Side-chain changes in a nanobody designed against a lipoyl-binding domain

The target is a bacterial lipoyl-binding domain-containing protein.

Target sequence: MPIVAETAGTLWKIIAAPGAAQARDATLVIIESMKMEIPVEAPADGYVVEYRVTEGELVEEGQVLALYIPAD

Starting nanobody, numbered sequentially rather than by an antibody scheme: QVQLVESGGGLVQAGGSLRLSCAASGRTSGILLMGWFRQAPGKERESVAAISVRSGGSHYADSVKGRFTISRDNSKNTVYLQMNSLKPEDTAVYYCAADGLGRDSDEEDKYYWGQGTQVTVSS

All structures and binding effects described here are computational predictions, not measurements.

1. The first round makes S55→M in CDR2, where the serine lies against target E61 and hydrogen-bonds to it. The variant is a better predicted binder than the starting design. M55 still rests on E61, now bonding through its backbone. Binder S52 and R54 also make new contacts with E61, although R54 gives up its salt bridge to target E60. The gain may come from the loop settling more closely around E61. This variant becomes the template, the best design so far, on which further changes are made.

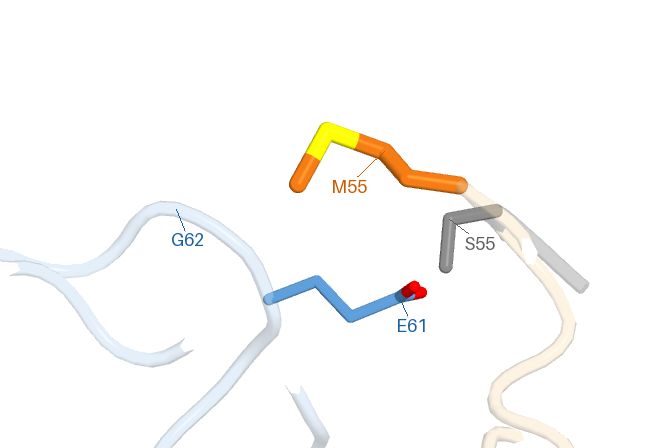
S55→M beside target E61 and G62, with the old side chain in gray, the new one in orange and target residues in blue. Dashes in these pictures mark polar contacts in a single prediction; some don't hold up in repeat predictions, and the text doesn't count them.

2. G56→A adds a methyl group to a CDR2 glycine whose backbone hydrogen-bonds to target E61. The variant underperforms in silico and is set aside. A56 loses the bond and only grazes E61. Glycine can adopt backbone angles that are unfavorable for alanine, and this loop may rely on that freedom.

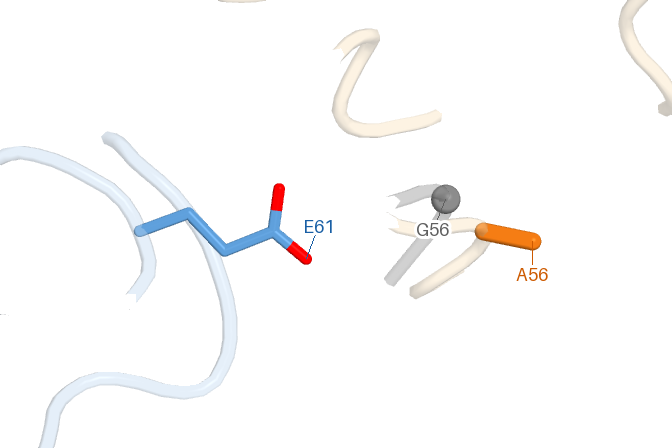
G56→A with target E61.

3. This round combines S52→T + G57→L + S105→R + Y111→F. In CDR2, S52 hydrogen-bonds to target T7 and the backbone of A8 and touches E61, while G57 skims E6, T7 and E61. In CDR3, S105 has no lasting contact, and Y111 lies on target M34 and K35. Together the changes make binding more likely, by the model, and the variant becomes the template. T52 sits against T7 and E61 and bonds to the latter, L57 covers E6 and T7, and R105 reaches the target to bond with T10 and rest on L58. F111 keeps the tyrosine's contacts, while binder G56 loses its bond to E61. The added contact surface plausibly explains the gain, but no single change can be credited.

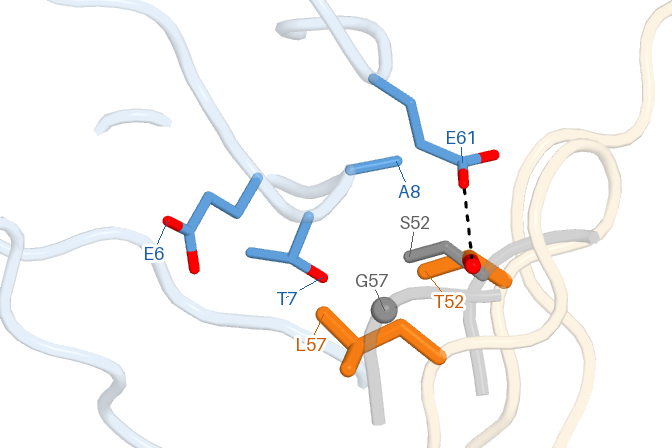
S52→T and G57→L with target E6, T7, A8 and E61.

4. L101→Y replaces a CDR3 leucine that rests on target L58. Predicted binding is about the same, so the template stays. Y101 keeps the L58 contact and extends to target E60, touching it and forming a hydrogen bond. That bond may merely offset the cost of drawing water away from an exposed carboxylate.

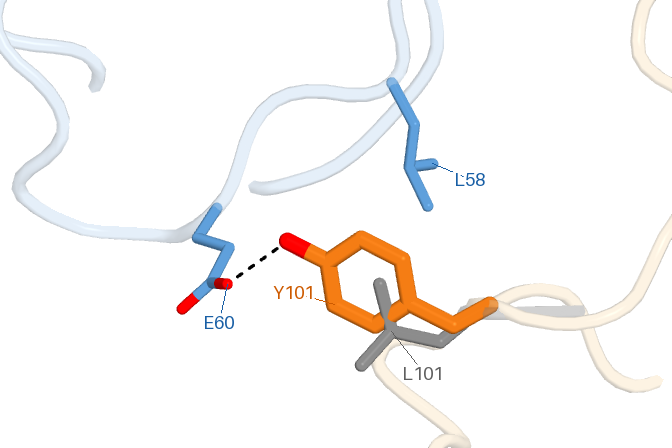
L101→Y with target L58 and E60.

5. The changes are V53→W + G102→S + E108→Y + D109→A. V53 in CDR2 hardly meets target E61. In CDR3, G102 has no stable contact, while E108 and D109 both form salt bridges with target K35. The result is a far poorer predicted binder and is dropped. W53 and S102 add no contact, Y108 lies on K35 without pairing its charge, and A109 is out of reach. Binder L32 also leaves target L58 and E60. Removing both acids near the lysine is a plausible cause, though the changes are not separated.

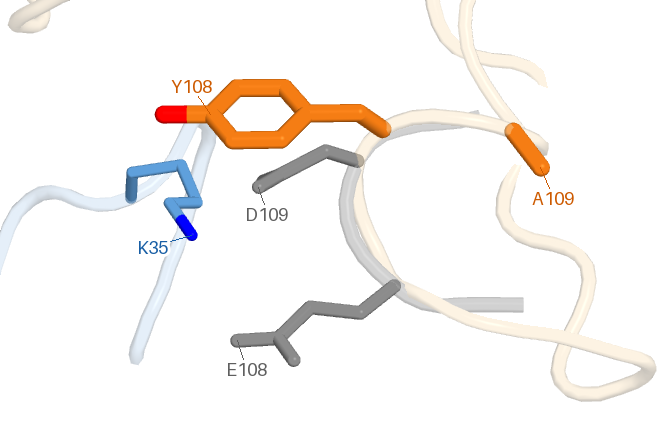
E108→Y and D109→A near target K35, with the old binder laid onto the new pose.

6. L33→S shortens a CDR1 leucine that sits against target A8 and S33. By the model, this variant is much less likely to bind, and the leucine is kept. The serine touches target M34 instead, while binder L32 shifts from L58 and E60 to A8, and L57 loses T7. The leucine probably fills a nonpolar space that keeps the neighboring loops in position, which a small polar group cannot do.

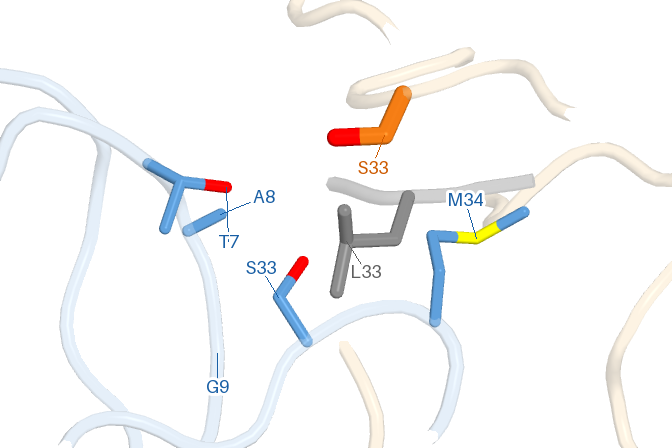
L33→S with target T7, A8, G9, S33 and M34.

7. Next comes L33→Q + R54→G + L57→W + R105→W. Binder L33 contacts target A8 and S33, R54 rests on and bonds to E61, L57 covers E6 and T7, and R105 engages T10 and L58. The combination underperforms badly in silico and is discarded. Q33 hydrogen-bonds to target T7, S33 and the A8 backbone, but G54 keeps only a backbone link to E61, W57 slides to A5 and E6, and W105 makes no lasting contact. The glutamine's new bonds apparently cannot make up for the lost leucine and arginine side chains, although the blame cannot be apportioned.

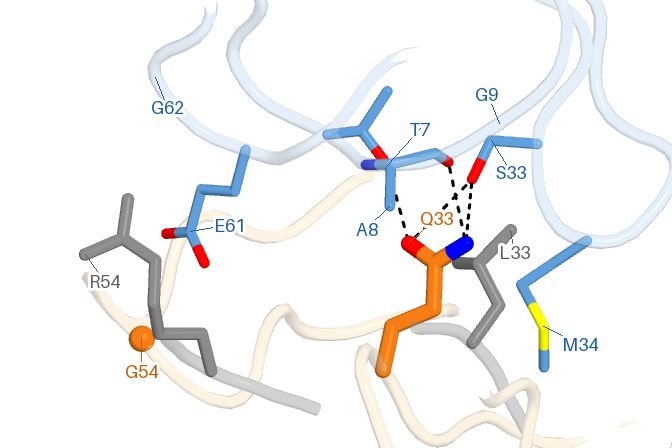
L33→Q and R54→G with target T7, A8, G9, S33, M34, E61 and G62.

8. F111→M exchanges the CDR3 ring lying on target M34 and K35 for a flexible chain. The variant is a poorer predicted binder, so F111 stays. M111 holds M34 but not K35, and binder L32 and L33 lose contacts as well. A flat ring, whether phenylalanine or the original tyrosine, seems better able to span both long target side chains.

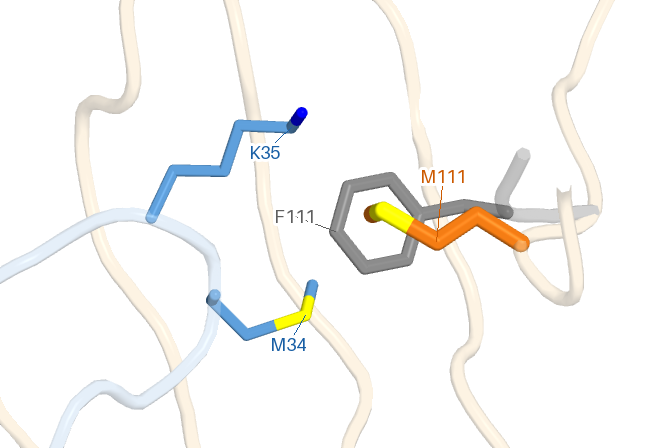
F111→M with target M34 and K35, the old binder laid onto the new pose.

9. H59→L alters a CDR2 histidine that hydrogen-bonds to target T7 and lies against M36 and I38. The variant performs on a par with the template in silico and is not adopted. L59 preserves the contacts with M36 and I38 without the bond, suggesting that covering this nonpolar patch is the position's main job.

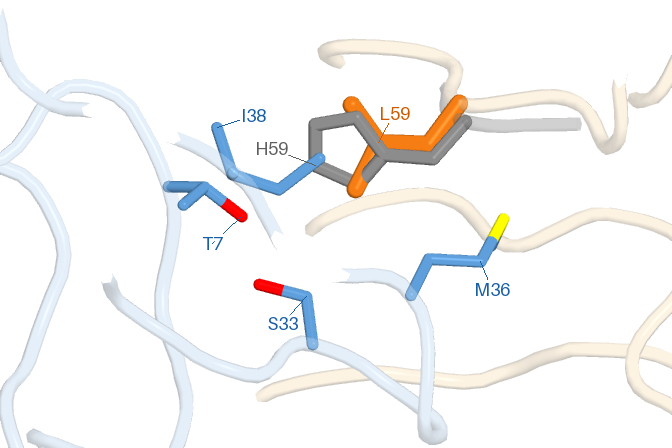
H59→L with target T7, S33, M36 and I38.

10. T52→L replaces the CDR2 threonine that sits between target T7 and E61 and bonds to E61. Binding becomes far less likely, by the model, and T52 is retained. The variant cannot be placed reliably on the target, so its contacts are unknown. Leucine is larger and lacks the hydroxyl shared by serine and threonine, so it may both crowd the site and leave a polar partner unsatisfied.

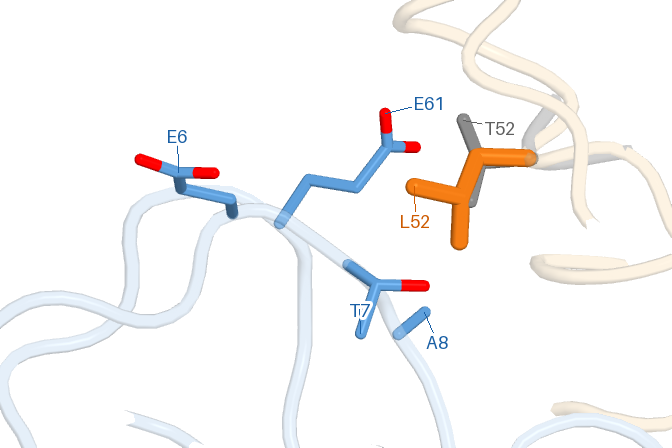
T52→L laid onto the earlier design's pose, with target E6, T7, A8 and E61.

11. This round tests R54→L + G100→H + R105→S + D109→N. R54 in CDR2 bonds to target E61. In CDR3, G100 brushes L58, R105 contacts T10 and L58, and D109 pairs with K35. The variant is a much poorer predicted binder and is not carried forward. No dependable pose emerges. Losing both arginines against an acidic target may contribute, as may added bulk at position 100, but neither effect is isolated.

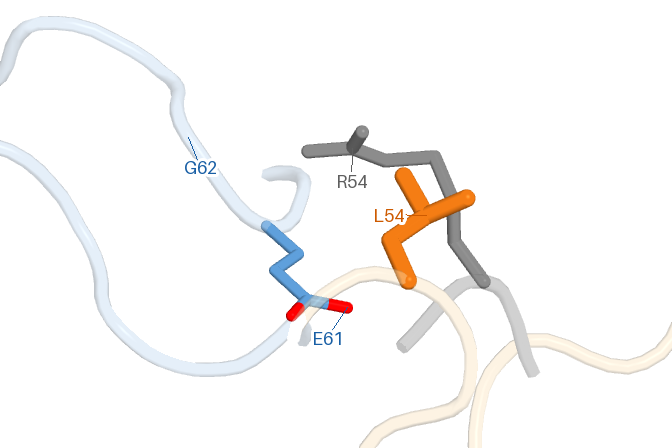
R54→L with target E61 and G62.

12. L32→H + V53→L changes a CDR1 leucine resting on target L58 and E60 and a CDR2 valine at the fringe of E61. In silico the pair falls far short of the template, which stands. The binding arrangement is too uncertain to read. A polar histidine may suit target L58 less well than leucine does, though an effect of V53→L on loop shape cannot be excluded.

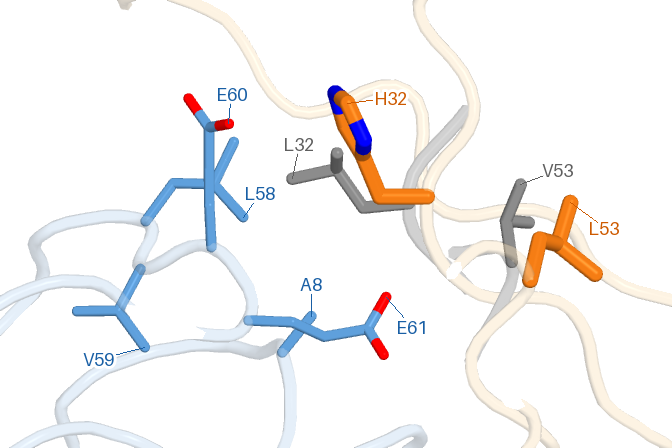
L32→H and V53→L laid onto the earlier design's pose, with target A8, L58, V59, E60 and E61.

13. In L33→F + T52→S, the binder's leucine starts against target A8 and S33, and its threonine against T7 and E61. The variant is far less likely to bind, by the model, and is set aside, with no trustworthy pose to inspect. Serine was accommodated at position 52 in earlier designs, so suspicion falls mainly on the phenylalanine, which may be too bulky for the leucine's space.

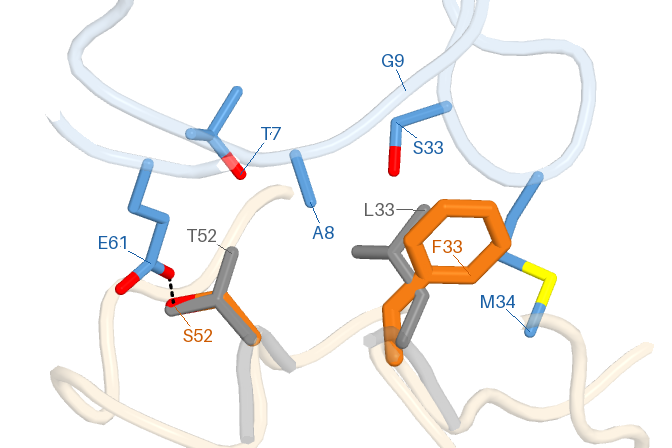
L33→F and T52→S with target T7, A8, G9, S33, M34 and E61.

14. D99→N removes the charge from a CDR3 aspartate that only just reaches target T10 and M34. This yields a far poorer predicted binder, and D99 is kept. N99 is equally peripheral, grazing M34 and L58, but binder R105 loses T10 and L58, and D109 no longer rests against K35. The aspartate therefore seems to act indirectly, perhaps organizing CDR3 and steadying R105 through its charge.

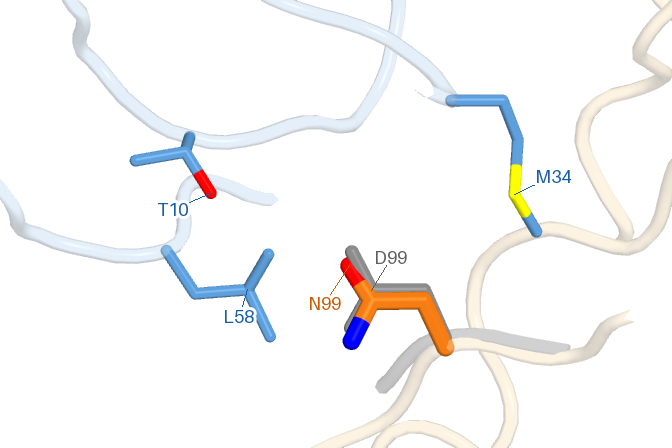
D99→N with target T10, M34 and L58.

15. The changes are G35→N + R54→N + G56→A + L57→F. Binder G35, at the end of CDR1, lies at the edge of target M34. In CDR2, R54 bonds to E61, G56 skims it, and L57 covers E6 and T7. The variant strongly underperforms in silico and is dropped. Its placement is unresolved, so contacts offer no explanation. G56→A was already unfavorable in round 2, and a side chain at binder position 35 could crowd M34.

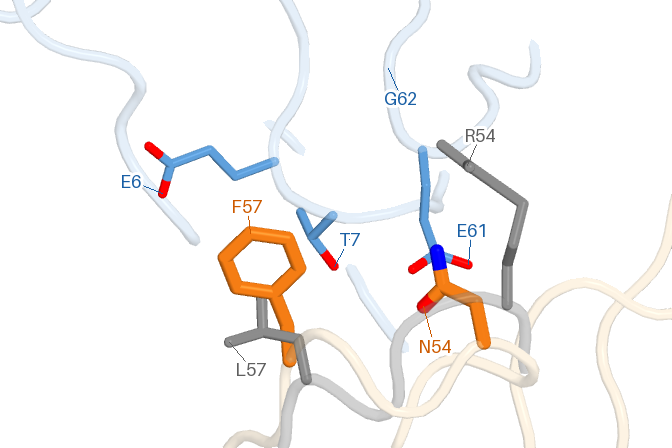
L57→F and R54→N laid onto the earlier design's pose, with target E6, T7, E61 and G62.

16. D99→E + D109→E lengthens two CDR3 acids, the first marginally touching target T10 and M34, the second paired with K35. By the model, binding is much less likely, and the template is unchanged. No reliable pose is found. Since both charges are preserved, geometry is the likelier problem. Together with round 14, this suggests that position 99 needs aspartate's length as well as its charge, although D109→E could contribute.

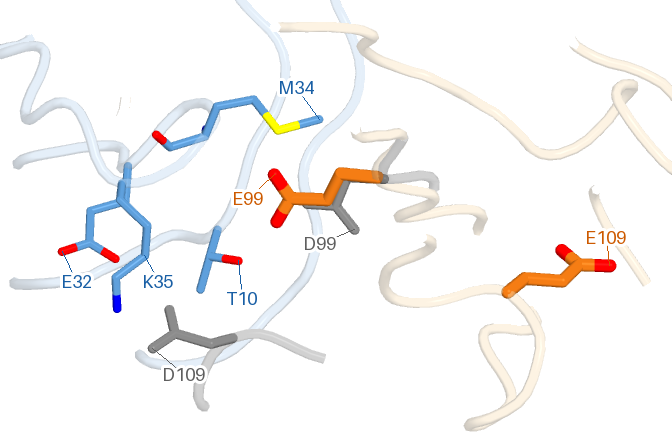
D99→E and D109→E laid onto the earlier design's pose, with target T10, E32, M34 and K35.

17. T52→R + R54→S moves an arginine along CDR2. Both original residues touch and hydrogen-bond to target E61, and T52 also meets T7. The variant is a far poorer predicted binder and is discarded. Its position on the target is uncertain, but arginine may be too large for position 52, as leucine appeared to be, while serine lacks the reach of R54.

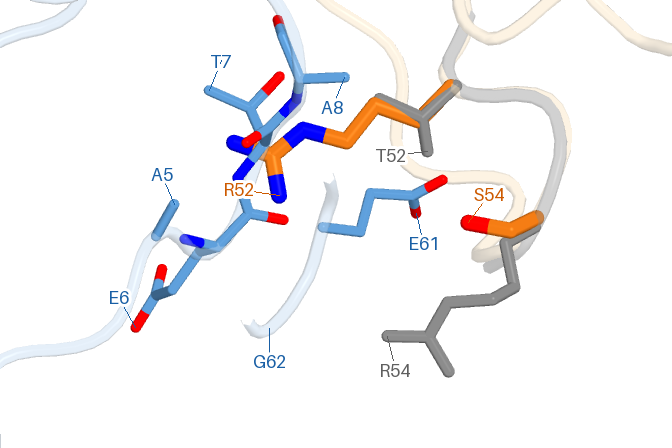
T52→R and R54→S laid onto the earlier design's pose, with target A5, E6, T7, A8, E61 and G62.

18. R105→G removes the CDR3 side chain that bonds to target T10 and rests on L58. The variant underperforms by a wide margin in silico, so R105 remains. G105 has no stable contact, binder L101 moves onto target A8 and G9, and both CDR1 leucines lose contacts. The arginine probably helps fix the binder's orientation, though glycine may also loosen the loop.

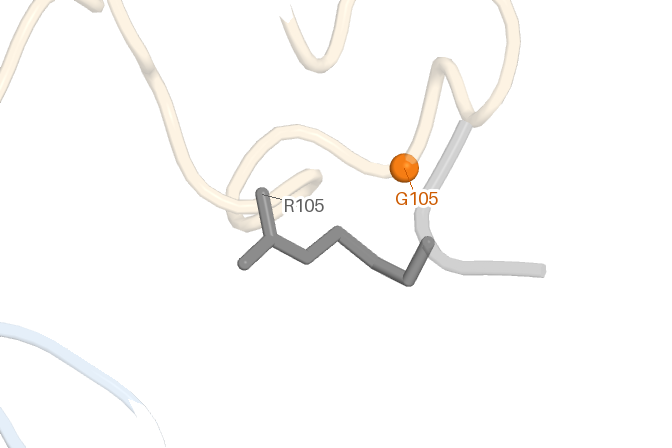
R105→G, with the old binder laid onto the new pose and no target residue close enough to draw.

19. L101→Y + D109→N changes the CDR3 leucine on target L58 and the aspartate paired with target K35. The variant outperforms the template in silico and replaces it. Y101 covers L58 and E60 and bonds to E60, while N109 makes no lasting contact. Binder R54 regains its salt bridge to E60, and framework S47 meets target M36, though binder E107 comes near the like-charged target E32. Because L101→Y alone was neutral, the gain appears to need D109→N, by itself or with the tyrosine. Less negative charge facing an acidic target may help, and the D109 salt bridge is evidently dispensable here.

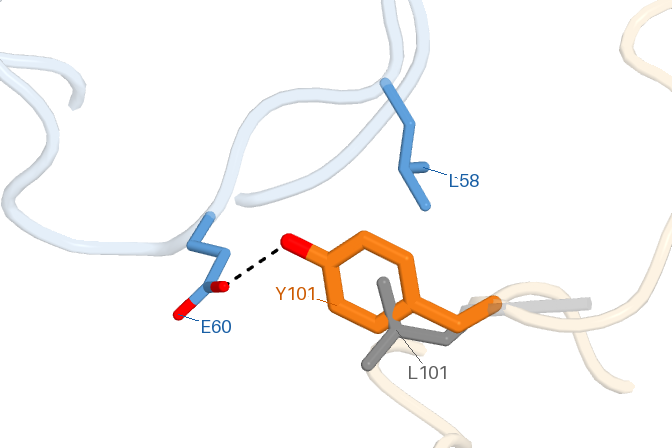
L101→Y with target L58 and E60.

The round 19 design is the best overall, carrying S52→T + S55→M + G57→L + L101→Y + S105→R + D109→N + Y111→F. It is a far better predicted binder than the starting nanobody, and its modelled interface is of moderate confidence.

Final sequence: QVQLVESGGGLVQAGGSLRLSCAASGRTSGILLMGWFRQAPGKERESVAAITVRMGLSHYADSVKGRFTISRDNSKNTVYLQMNSLKPEDTAVYYCAADGYGRDRDEENKFYWGQGTQVTVSS

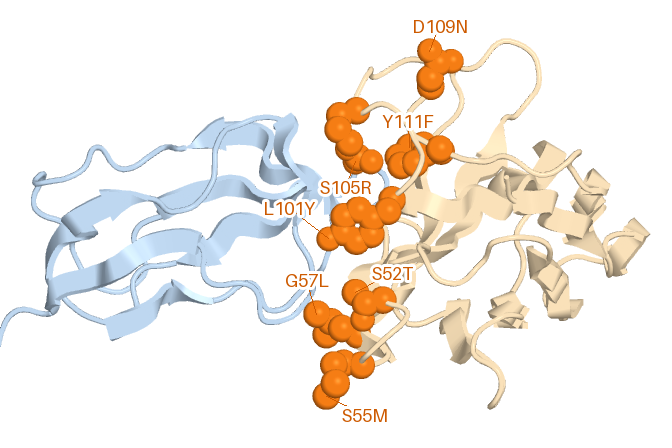
The final complex, with the target in pale blue, the binder in pale orange and side chains that differ from the start as orange spheres.

The predictions favor a binder that covers the target's nonpolar surfaces and places polar groups precisely around them. Target M34 and K35 lie against binder F37 and an aromatic ring at 111, with small A50 and A97 beside the methionine. Target A8 and S33 suit leucine at binder position 33. Target L58 and E60 are covered by L32 and by leucine or tyrosine at 101, while M36 and I38 accept histidine or leucine at 59.

Around target E60 and E61, the favored CDR2 has a small hydroxyl-bearing residue at 52, arginine at 54, methionine at 55 and glycine at 56, with L57 extending over E6 and T7. The support for R54 and L57 comes only from combined changes. In CDR3, the predictions favor arginine at 105 to reach target T10 and L58, and aspartate at 99 despite its slight contact. Binder E107 and K110 pair with target K35 and E32 respectively, and position 109 can be neutral, at least alongside Y101.

The predictions argue against bulk at binder position 52, a small polar residue at 33, a flexible chain at 111, and removal of the D99 charge or the R105 side chain. Less certainly, they disfavor a large ring at 33 and neutralizing 108 and 109 together. Extra hydrogen bonds alone do not ensure better predicted binding, which seems to depend more on keeping the residues that seat the loops on the target.